# Shaping an antibody Fv against a bacterial galectin

The binder covers a surface made almost entirely of β-strands, where aromatic side chains lie among polar and charged ones. The target is a bacterial galectin, possibly a single domain of it.

Target sequence: MTTDINEPIKVKLIVGKGSIKIISLFWNNRVIPVESITYRWTTKKGIYPLFHFAVLSNGSVIEIHFNPVYLQWELDRIHMDG

Starting antibody Fv: VH: QVQLVQSGAEVKKPGSSVKVSCKASGGTISNLGISWVRQAPGQGLEWMGWIISVYGLTNYAQKFQGRVIITADESSNTAYMELNSLKSEDTAVYYCAKIPSVYDGGELVFEALGFDIWGQGTMVTVSS VL: DIVLTQTPLSLPVSLGDQASISCRSSQSDEKYDYSGLFHWYLQKPGQSPKLLIYKASNRASGVPDRFSGSGSGTDFTLKISRVEAEDLGVYFCSQEYGIRGITFGAGTKLELK

Predicted complex (target, then binder):
């Protein structure tokens, strides 16, 4: 089951040499812990990339993306069927 | 180098089921993402679904929801695709294919870069 | 869902010809440009498909430089600068849309005149 959300969020993360670790999302006044990044891909908006991540959280897969132009994270959708 | 070796050809009657195996070598099945794609004779490719067993994740194409079950068995290092309620239009070659991945910070991350390694295919014929 | 329309469905050539194969994406999800998830495969007679081009323009390992991919948005092209006998077969375009699905074009058969 997939639920489209399409809302801005905050993301707690650690960025190092060539790596990214997503710690948690903040959405609807709740902290959503992230267990791992399972899948990643890049789409385009004009000439710049949007960075997409599928993250695992408590049996759900959550799609998020980063817009580097506006320095914004969005929660795209939640998959409840792990 | 990872290699994928599939089970042999099968002939099935309508209404029955088939379970095609995909044995991995050069890698552990739990650390692989395995996608299943079929090709009817003289036709194009049709994606059926995938499994990423390290994360306990499966995803099925809408057309096959309710008829397909994709699993992996760590002890035999083998992925399986089971298709139920077979019809004549299910006659096809069934392929398993590997989803590319990298380690990032010691964690395995899968990437949408196409399928880099394919099994040899398994012909399944459905006829009465 | 994304639908891919390949043209032509059959492309007769002589060895040494240039060849061009087109693929158009419906991109039914207009929020994102999935052109970065566009790939090409070659299936030679009697063989499994092999990845040829990934992410629209990147050659997979071992693919000769006579193959090039281009395109953005909804229109993608695979070009072969000089067709060799080993290039004959069926070419499929493919587009992933994140983790939600994968679709393939109907195929273009590259064959001798």
């Amino acid at each position: 089951m997939t639920t489209d959300i399409n809302e801005p969020i905050k993301v707690k993360l650690i960025v190092g040499k060539g790596s990214i670790k997503i710690i948690s999302l903040f959405w609807n006044n709740r902290v959503i812990p992230v267990e791992s990044i399972t899948y990643r891909w890049t789409t385009k908006k004009g000439i710049y990339p949007l960075f997409h991540f599928a993250v695992l959280s408590n049996g759900s897969v959550i799609e998020i993306h980063f817009n580097p132009v506006y320095l914004q994270w969005e929660l795209d959708r939640i998959h409840m069927d792990g | 180098q990872v290699q994928l070796v599939q089970s042999g050809a099968e002939v099935k009657k309508p209404g029955s089921s088939v379970k095609v195996s995909c044995k991995a070598s050069g890698g552990t099945i739990s650390n692989l993402g395995i996608s299943w794609v079929r090709q009817a004779p003289g036709q194009g490719l049709e994606w059926m679904g995938w499994i990423i067993s390290v994360y306990g994740l499966t995803n099925y194409a809408q057309k096959f929801q309710g008829r397909v079950i994709i699993t992996a068995d760590e002890s035999s290092n083998t992925a399986y695709m089971e298709l139920n309620s077979l019809k004549s239009e299910d006659t096809a070659v069934y392929y398993c294919a590997k989803i590319p991945s990298v380690y990032d910070g010691g964690e395995l991350v899968f990437e949408a870069l196409g399928f880099d390694i394919w099994g040899q295919g398994t012909m399944v014929t459905v006829s009465s | 869902d994304i639908v891919l329309t390949q043209t032509p469905l059959s492309l007769p050539v002589s060895l040494g010809d240039q060849a061009s194969i087109s693929c158009r994406s419906s991109q039914s999800d207009e929020k994102y440009d999935y052109s970065g998830l566009f790939h090409w495969y070659l299936q030679k007679p009697g063989q499994s498909p092999k990845l040829l081009i990934y992410k629209a323009s990147n050659r997979a390992s071992g693919v000769p430089d006579r193959f090039s991919g281009s395109g953005s948005g909804t229109d993608f092209t695979l070009k072969i600068s000089r067709v060799e006998a080993e290039d004959l077969g069926v070419y499929f375009c493919s587009q992933e849309y994140g983790i939600r699905g994968i679709t393939f074009g109907a195929g273009t058969k590259l064959e001798l005149k």

Numbering runs sequentially along each chain, rather than by an antibody scheme. Binder residues are marked VH or VL, and unmarked residues belong to the target. All structures and outcomes here are computed, not measured. Each design is compared with the baseline, the best design up to that point.

## Design 1

With VL Asp33 to Ala and VL Gly98 to Glu, does the binder gain or lose affinity? It is predicted to lose a great deal.

In the baseline, VL Asp33 lies against Lys44, their backbones hydrogen bonded, and VL Gly98 grazes Trp41. The variant has no reliable modelled placement, so neither substitution can be singled out. Both are dropped.

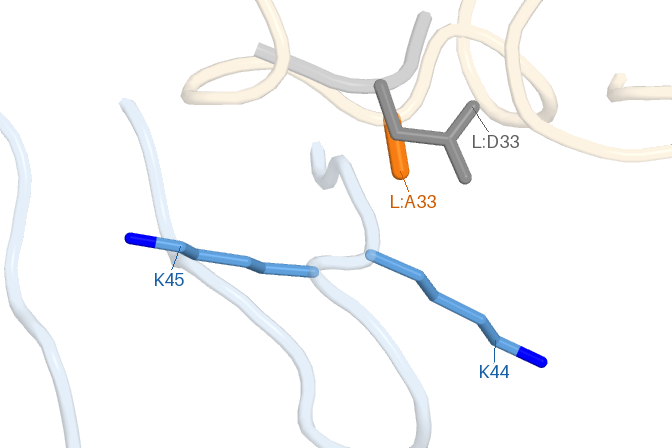
VL Asp33 to Ala near Lys44 and Lys45, with the old side chain gray, the new one orange and target residues blue. The close-ups each come from a single predicted structure, whose polar contacts are dashed; the discussion ignores those that don't recur across predictions.

## Design 2

Would the binder bind better or worse after VL Leu37 to Ser? Better, by prediction.

Leucine rests against Trp41, whereas the smaller serine only brushes Trp41 and Thr42. Elsewhere, VL Tyr32 reaches Lys45 and VL Glu96 hydrogen bonds to Tyr39, while VL Lys31 loses its salt bridge to Glu74. These trades do not clearly explain the gain. Serine enters the baseline.

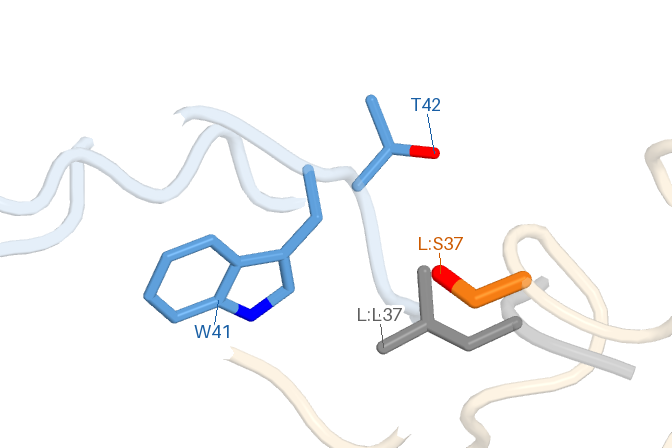
VL Leu37 to Ser, beside Trp41 and Thr42.

## Design 3

Is complex formation favoured or disfavoured by VH Ala112 to Asp? It is strongly disfavoured in the prediction.

Both side chains contact Tyr39, and VL Tyr32 loses touch with Lys45. A carboxylate is costly to shield from water, so it probably suits this aromatic neighbourhood poorly. Alanine stays.

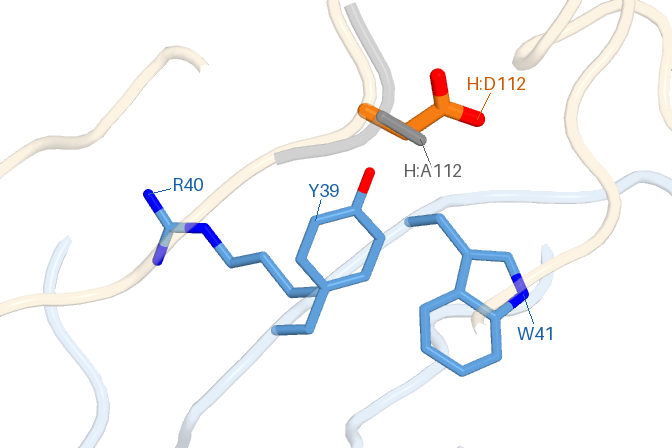
VH Ala112 to Asp, with Tyr39, Arg40 and Trp41.

## Design 4

Do VL Asp29 to His and VL Asn58 to Glu weaken the interaction? No, the modelled interaction tightens.

Neither position makes a lasting target contact, before or after. VH Trp50 now meets Tyr39, and VL Glu96 loses its hydrogen bond to that residue. The benefit is presumably indirect and cannot be assigned to either substitution. Both are carried forward.

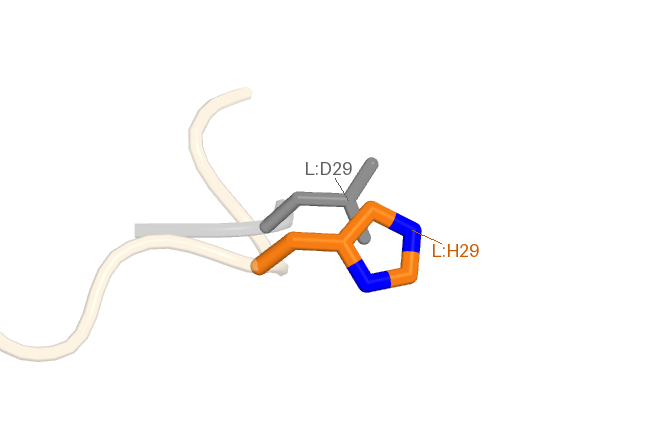
VL Asp29 to His, with no target residue near enough to draw.

## Design 5

What is the binding consequence of VL Glu96 to Gly? Greatly reduced binding is predicted.

The glutamate only skims Tyr39, yet without it the binder finds no dependable position on the target. So light a contact hardly explains the loss. Flexible glycine may leave CDR-L3 less well supported. Glutamate is retained.

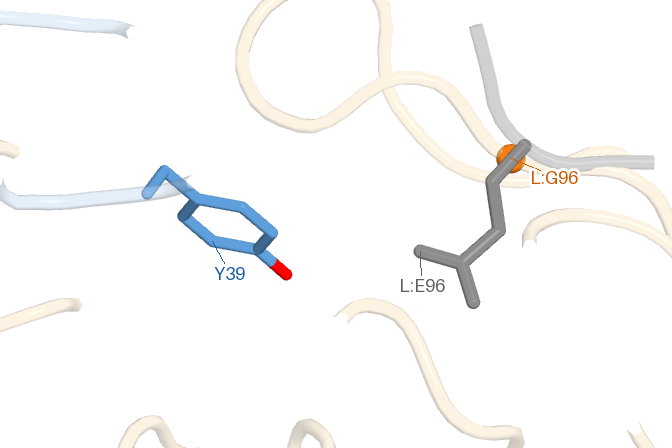
VL Glu96 to Gly near Tyr39, with the variant overlaid on the baseline's pose.

## Design 6

Is the variant with VL Tyr32 to His, VL Ser35 to Asp and VL Arg100 to Thr predicted to bind less well than the baseline? Yes, much weaker binding is predicted.

VL Tyr32 nestles among Thr43, Lys45, Leu50, His52 and His65, but in a shifted pose histidine only grazes Asn6 and Lys45. VL Asp35 forms a salt bridge with Arg77, where serine had brushed Lys44. VL Thr100 removes a like-charge pairing with Arg77 and lightly touches Glu63 and His79. The better charge matching apparently cannot offset the lost packing, though the effects are entangled. None is kept.

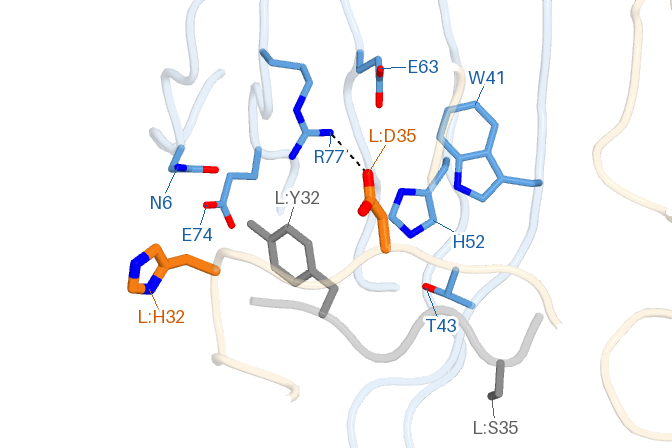
VL Tyr32 to His and VL Ser35 to Asp, with the old binder overlaid on the new pose, among target residues including Asn6, His52 and Arg77.

## Design 7

Is affinity gained or lost with VH Glu111 to Ile and VL Gly98 to Ile? It is lost, according to the prediction.

VH Ile111 still contacts Arg40 but cannot form glutamate's salt bridge. VL Ile98 settles against Tyr39 and Trp41, while its neighbour VL Ile99 loses both and picks up Val61. Either the missing charge or this displacement could be responsible. The baseline stands.

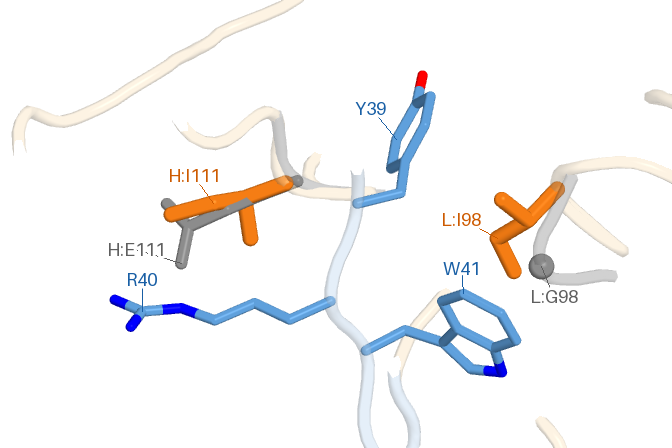
VH Glu111 to Ile and VL Gly98 to Ile, around Tyr39, Arg40 and Trp41.

## Design 8

Would binding be better or worse after VH Leu57 to Trp? Neither; it is expected to be similar.

Tryptophan keeps leucine's contacts with Thr38 and Val61 and extends to Tyr39. VH Ala112 and VL Glu96 also engage Tyr39, but VH Ile52, VH Ile99 and VH Val109 all lose it. The larger ring seems merely to redistribute the packing. Leucine remains.

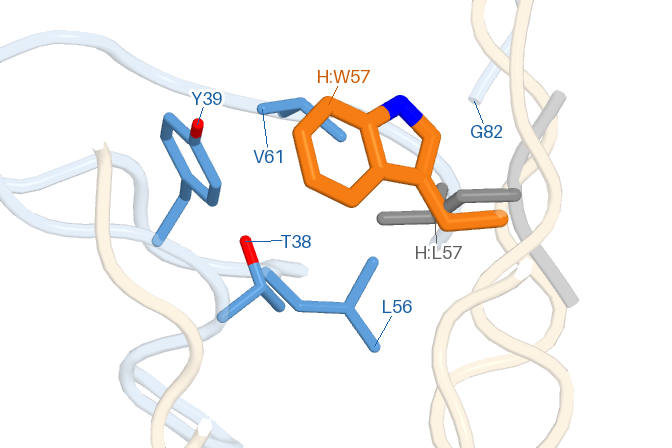
VH Leu57 to Trp, near Thr38, Tyr39 and Val61.

## Design 9

Does VL Asp33 to Val favour or disfavour complex formation? It is predicted to disfavour it heavily.

The backbone hydrogen bond to Lys44 disappears, and valine makes only glancing contact with Lys44 and Lys45 in an altered pose. This lone substitution shows that the position matters. Aspartate may shape the loop or complement the nearby lysines, and it stays.

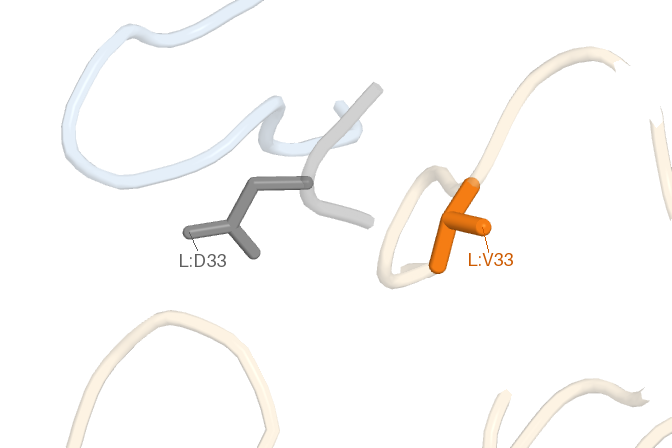
VL Asp33 to Val, with the old binder overlaid on the new pose and no target residue close enough to draw.

## Design 10

Do VH Ala112 to Gly, VL Asp33 to Tyr and VL Arg100 to His weaken the interaction? Yes, the computed interaction is far weaker.

VH Gly112 makes a backbone hydrogen bond with Arg40, which alanine only brushed, and VL His100 trades Arg77 for a hydrogen bond to Glu63. VL Tyr33, however, loses Lys44 and finds no stable partner. Design 9 makes that the leading suspect, although VH contacts with Ser36 and Tyr39 also lapse. All are discarded.

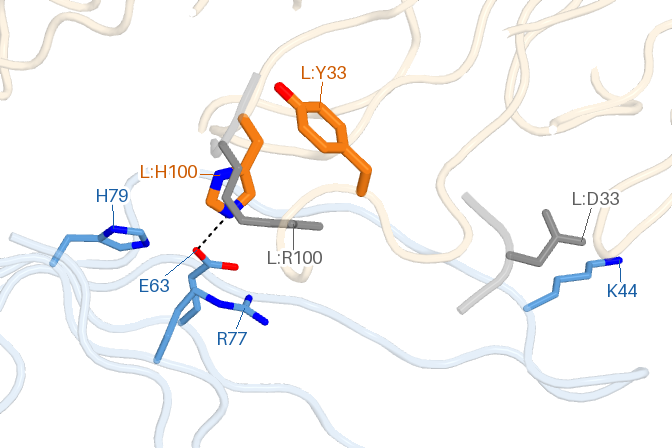
VL Arg100 to His and VL Asp33 to Tyr, with Lys44, Glu63, Arg77 and His79.

## Design 11

How does VH Ile52 to Leu affect binding? Enhanced binding is predicted.

Both isomers lie against Tyr39, but with leucine, nearby VH Tyr55 gains a hydrogen bond to the backbone of Ile37. Moving the side-chain branch may let CDR-H2 sit more comfortably while preserving hydrophobic contact. Leucine joins the baseline.

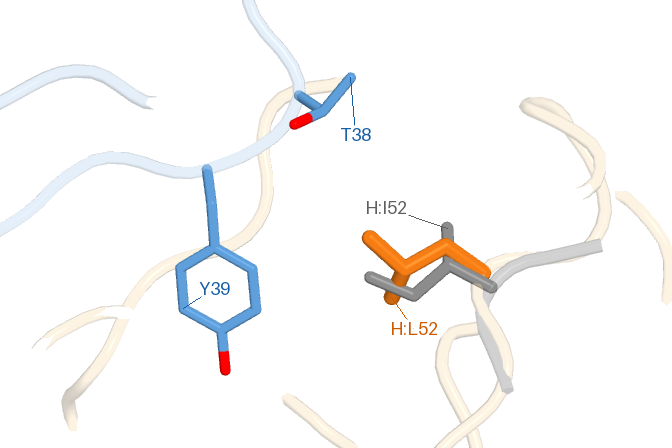
VH Ile52 to Leu, beside Thr38 and Tyr39.

## Design 12

Should VH Tyr55 to Lys with VL Tyr32 to Gly be expected to bind less well? Yes, weaker binding is predicted.

VH Lys55 keeps Thr38 and hydrogen bonds to Ser36, but gives up the bond to Ile37. VL Gly32 has no side chain to fill the space by Leu50, His52 and His65. VL Lys31 picks up Thr43 and Asp76, apparently too little to replace the rings, whose separate contributions are unknown. Both tyrosines stay.

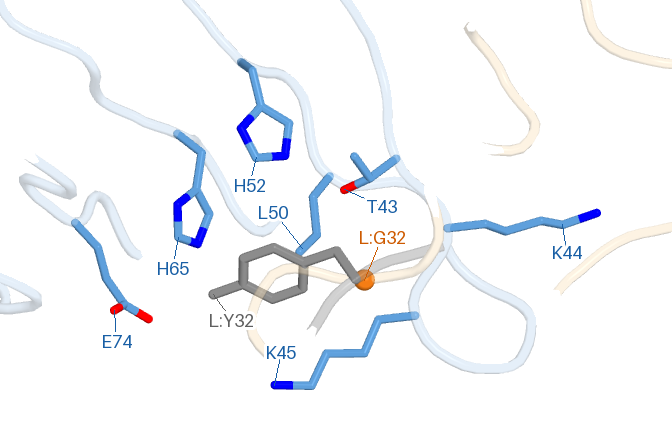
VL Tyr32 to Gly, among target residues including Thr43, Leu50, His52 and His65.

## Design 13

Does VL Ser37 to Leu gain or lose affinity? Neither; predicted affinity is conserved.

Leucine restores the fuller contact with Trp41, while VH Ile99 loses Tyr39 and VH Ala112 loses a backbone hydrogen bond with Arg40. These changes may cancel. Serine stays, but its advantage in Design 2 appears to depend on the surrounding sequence.

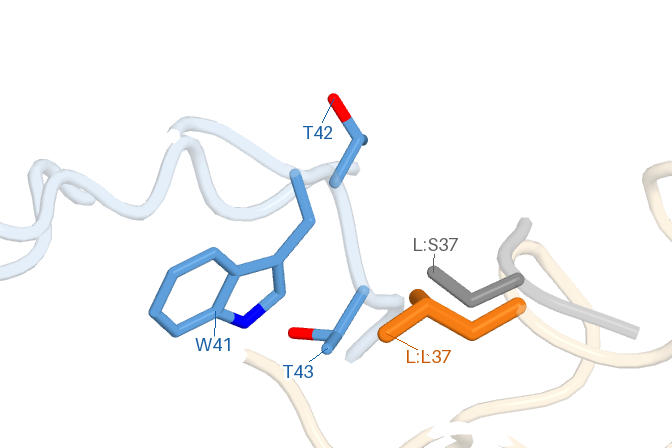
VL Ser37 to Leu, with Trp41, Thr42 and Thr43.

## Design 14

Would the binder do better or worse with VH Ser53 to Ala, VH Asp104 to Asn and VL Ser37 to Leu? It is predicted to bind better.

VH Asn104 gives up aspartate's salt bridge with Arg40, keeps Ser19 and the hydrogen bond to the Ile20 backbone, and lies more closely against Ile20. A neutral amide may suit this spot. VH position 53 has no persistent contact either way, and VL Leu37 again meets Trp41. Since leucine alone made little difference, the gain probably involves one or both VH substitutions. All three are carried forward.

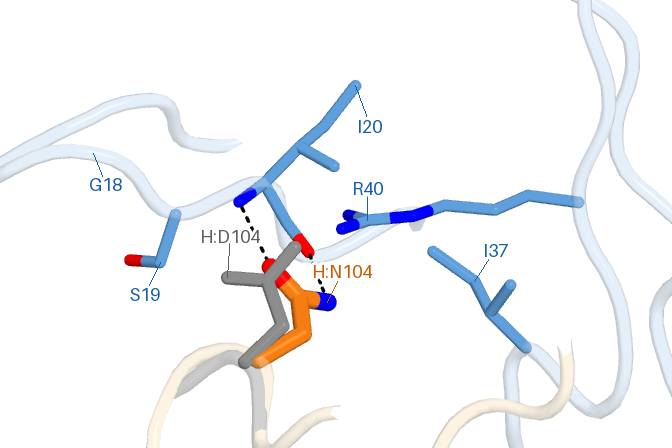
VH Asp104 to Asn, near Ser19, Ile20 and Arg40.

## Design 15

Is complex formation favoured or disfavoured by VH Leu108 to Met and VL Tyr32 to Glu? It is disfavoured in the model.

VH position 108 remains peripheral, with methionine brushing Thr38 as well as Ile37. VL Glu32 hydrogen bonds to Thr43 and His52 and still touches Leu50, but loses Lys45 and His65. The VL Lys31 salt bridge to Glu74 also goes. Losing the broad tyrosine ring is the likelier cause, though it is not isolated. Neither substitution is kept.

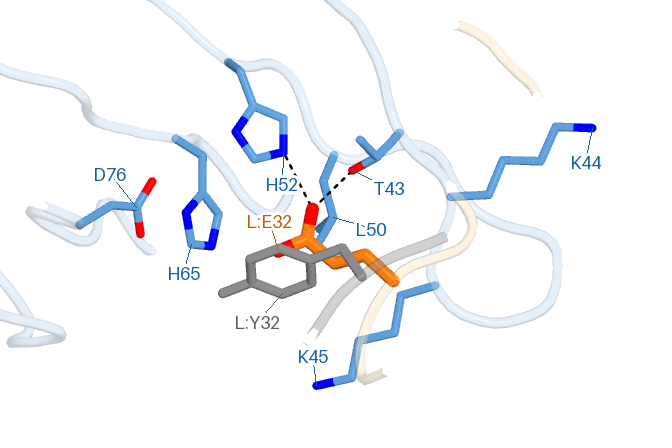
VL Tyr32 to Glu, among target residues including Thr43, Leu50, His52 and His65.

## Design 16

Do VH Tyr55 to Ser, VH Asn104 to Asp and VL Asp33 to Tyr weaken the interaction? Yes, they are predicted to weaken it severely.

VH Ser55 loses tyrosine's hold on Ser36, Ile37 and Thr38, while VH Asp104 regains the Arg40 salt bridge. VL Tyr33 keeps the backbone hydrogen bond with Lys44 but no longer lies against it, so that bond alone seems insufficient. VH Leu57 also loses Thr38, and VL Tyr32 its hydrogen bond to His65. The cost cannot be apportioned, and the baseline stands.

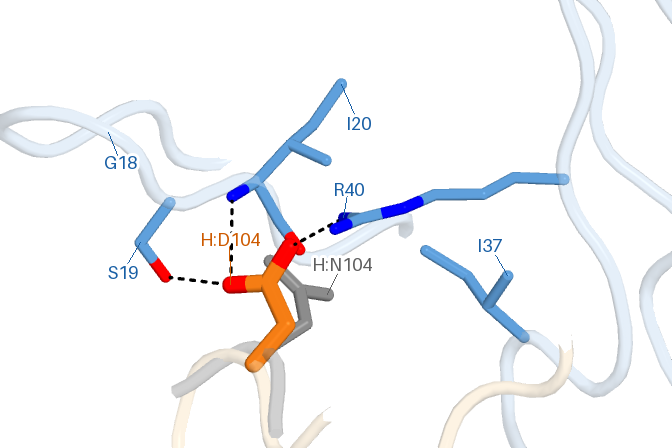
VH Asn104 to Asp, near Ser19, Ile20 and Arg40.

## What this target wants

Design 14 is the best overall, with a confidently modelled interface and far better predicted binding than the start. It carries VH Ile52 to Leu, VH Ser53 to Ala, VH Asp104 to Asn, VL Asp29 to His and VL Asn58 to Glu.

Final sequence: VH: QVQLVQSGAEVKKPGSSVKVSCKASGGTISNLGISWVRQAPGQGLEWMGWILAVYGLTNYAQKFQGRVIITADESSNTAYMELNSLKSEDTAVYYCAKIPSVYNGGELVFEALGFDIWGQGTMVTVSS VL: DIVLTQTPLSLPVSLGDQASISCRSSQSHEKYDYSGLFHWYLQKPGQSPKLLIYKASERASGVPDRFSGSGSGTDFTLKISRVEAEDLGVYFCSQEYGIRGITFGAGTKLELK

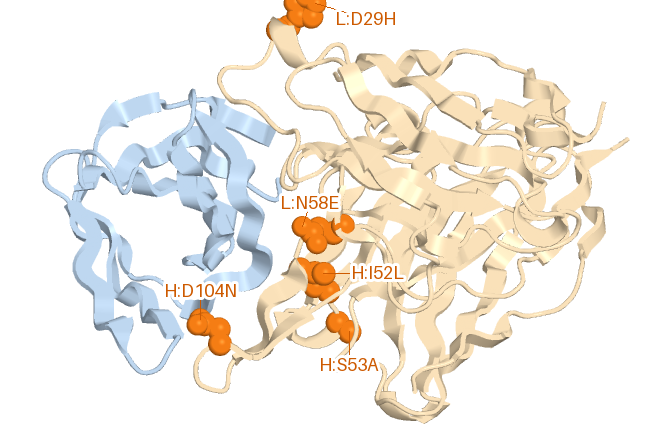
The final complex, with the target pale blue, the binder pale orange and side chains that differ from the start as orange spheres.

The predictions favour hydrophobic cover around Tyr39 and Trp41, supplied by VH Trp50, VH Leu52, VH Val109, VH Phe110 and VL Ile99. VH Phe110 also pairs its backbone with Thr38 and Arg40. Extra bulk at VH 57 brings no gain, and VL 37 accepts leucine or serine.

In CDR-L1, they favour tyrosine at VL 32, by Leu50, His52 and His65, and aspartate at VL 33, against Lys44. Every design replacing either fares worse, though only valine at VL 33 is tested alone. With less certainty, they favour tyrosine at VH 55 beside Ile37, glutamate at VH 111 facing Arg40, and asparagine at VH 104 by Ile20.

The clearest things to avoid are aspartate at VH 112, valine at VL 33 and glycine at VL 96. In these models, a new salt bridge or hydrogen bond seldom makes up for disturbing the aromatic contacts or the hold on Lys44.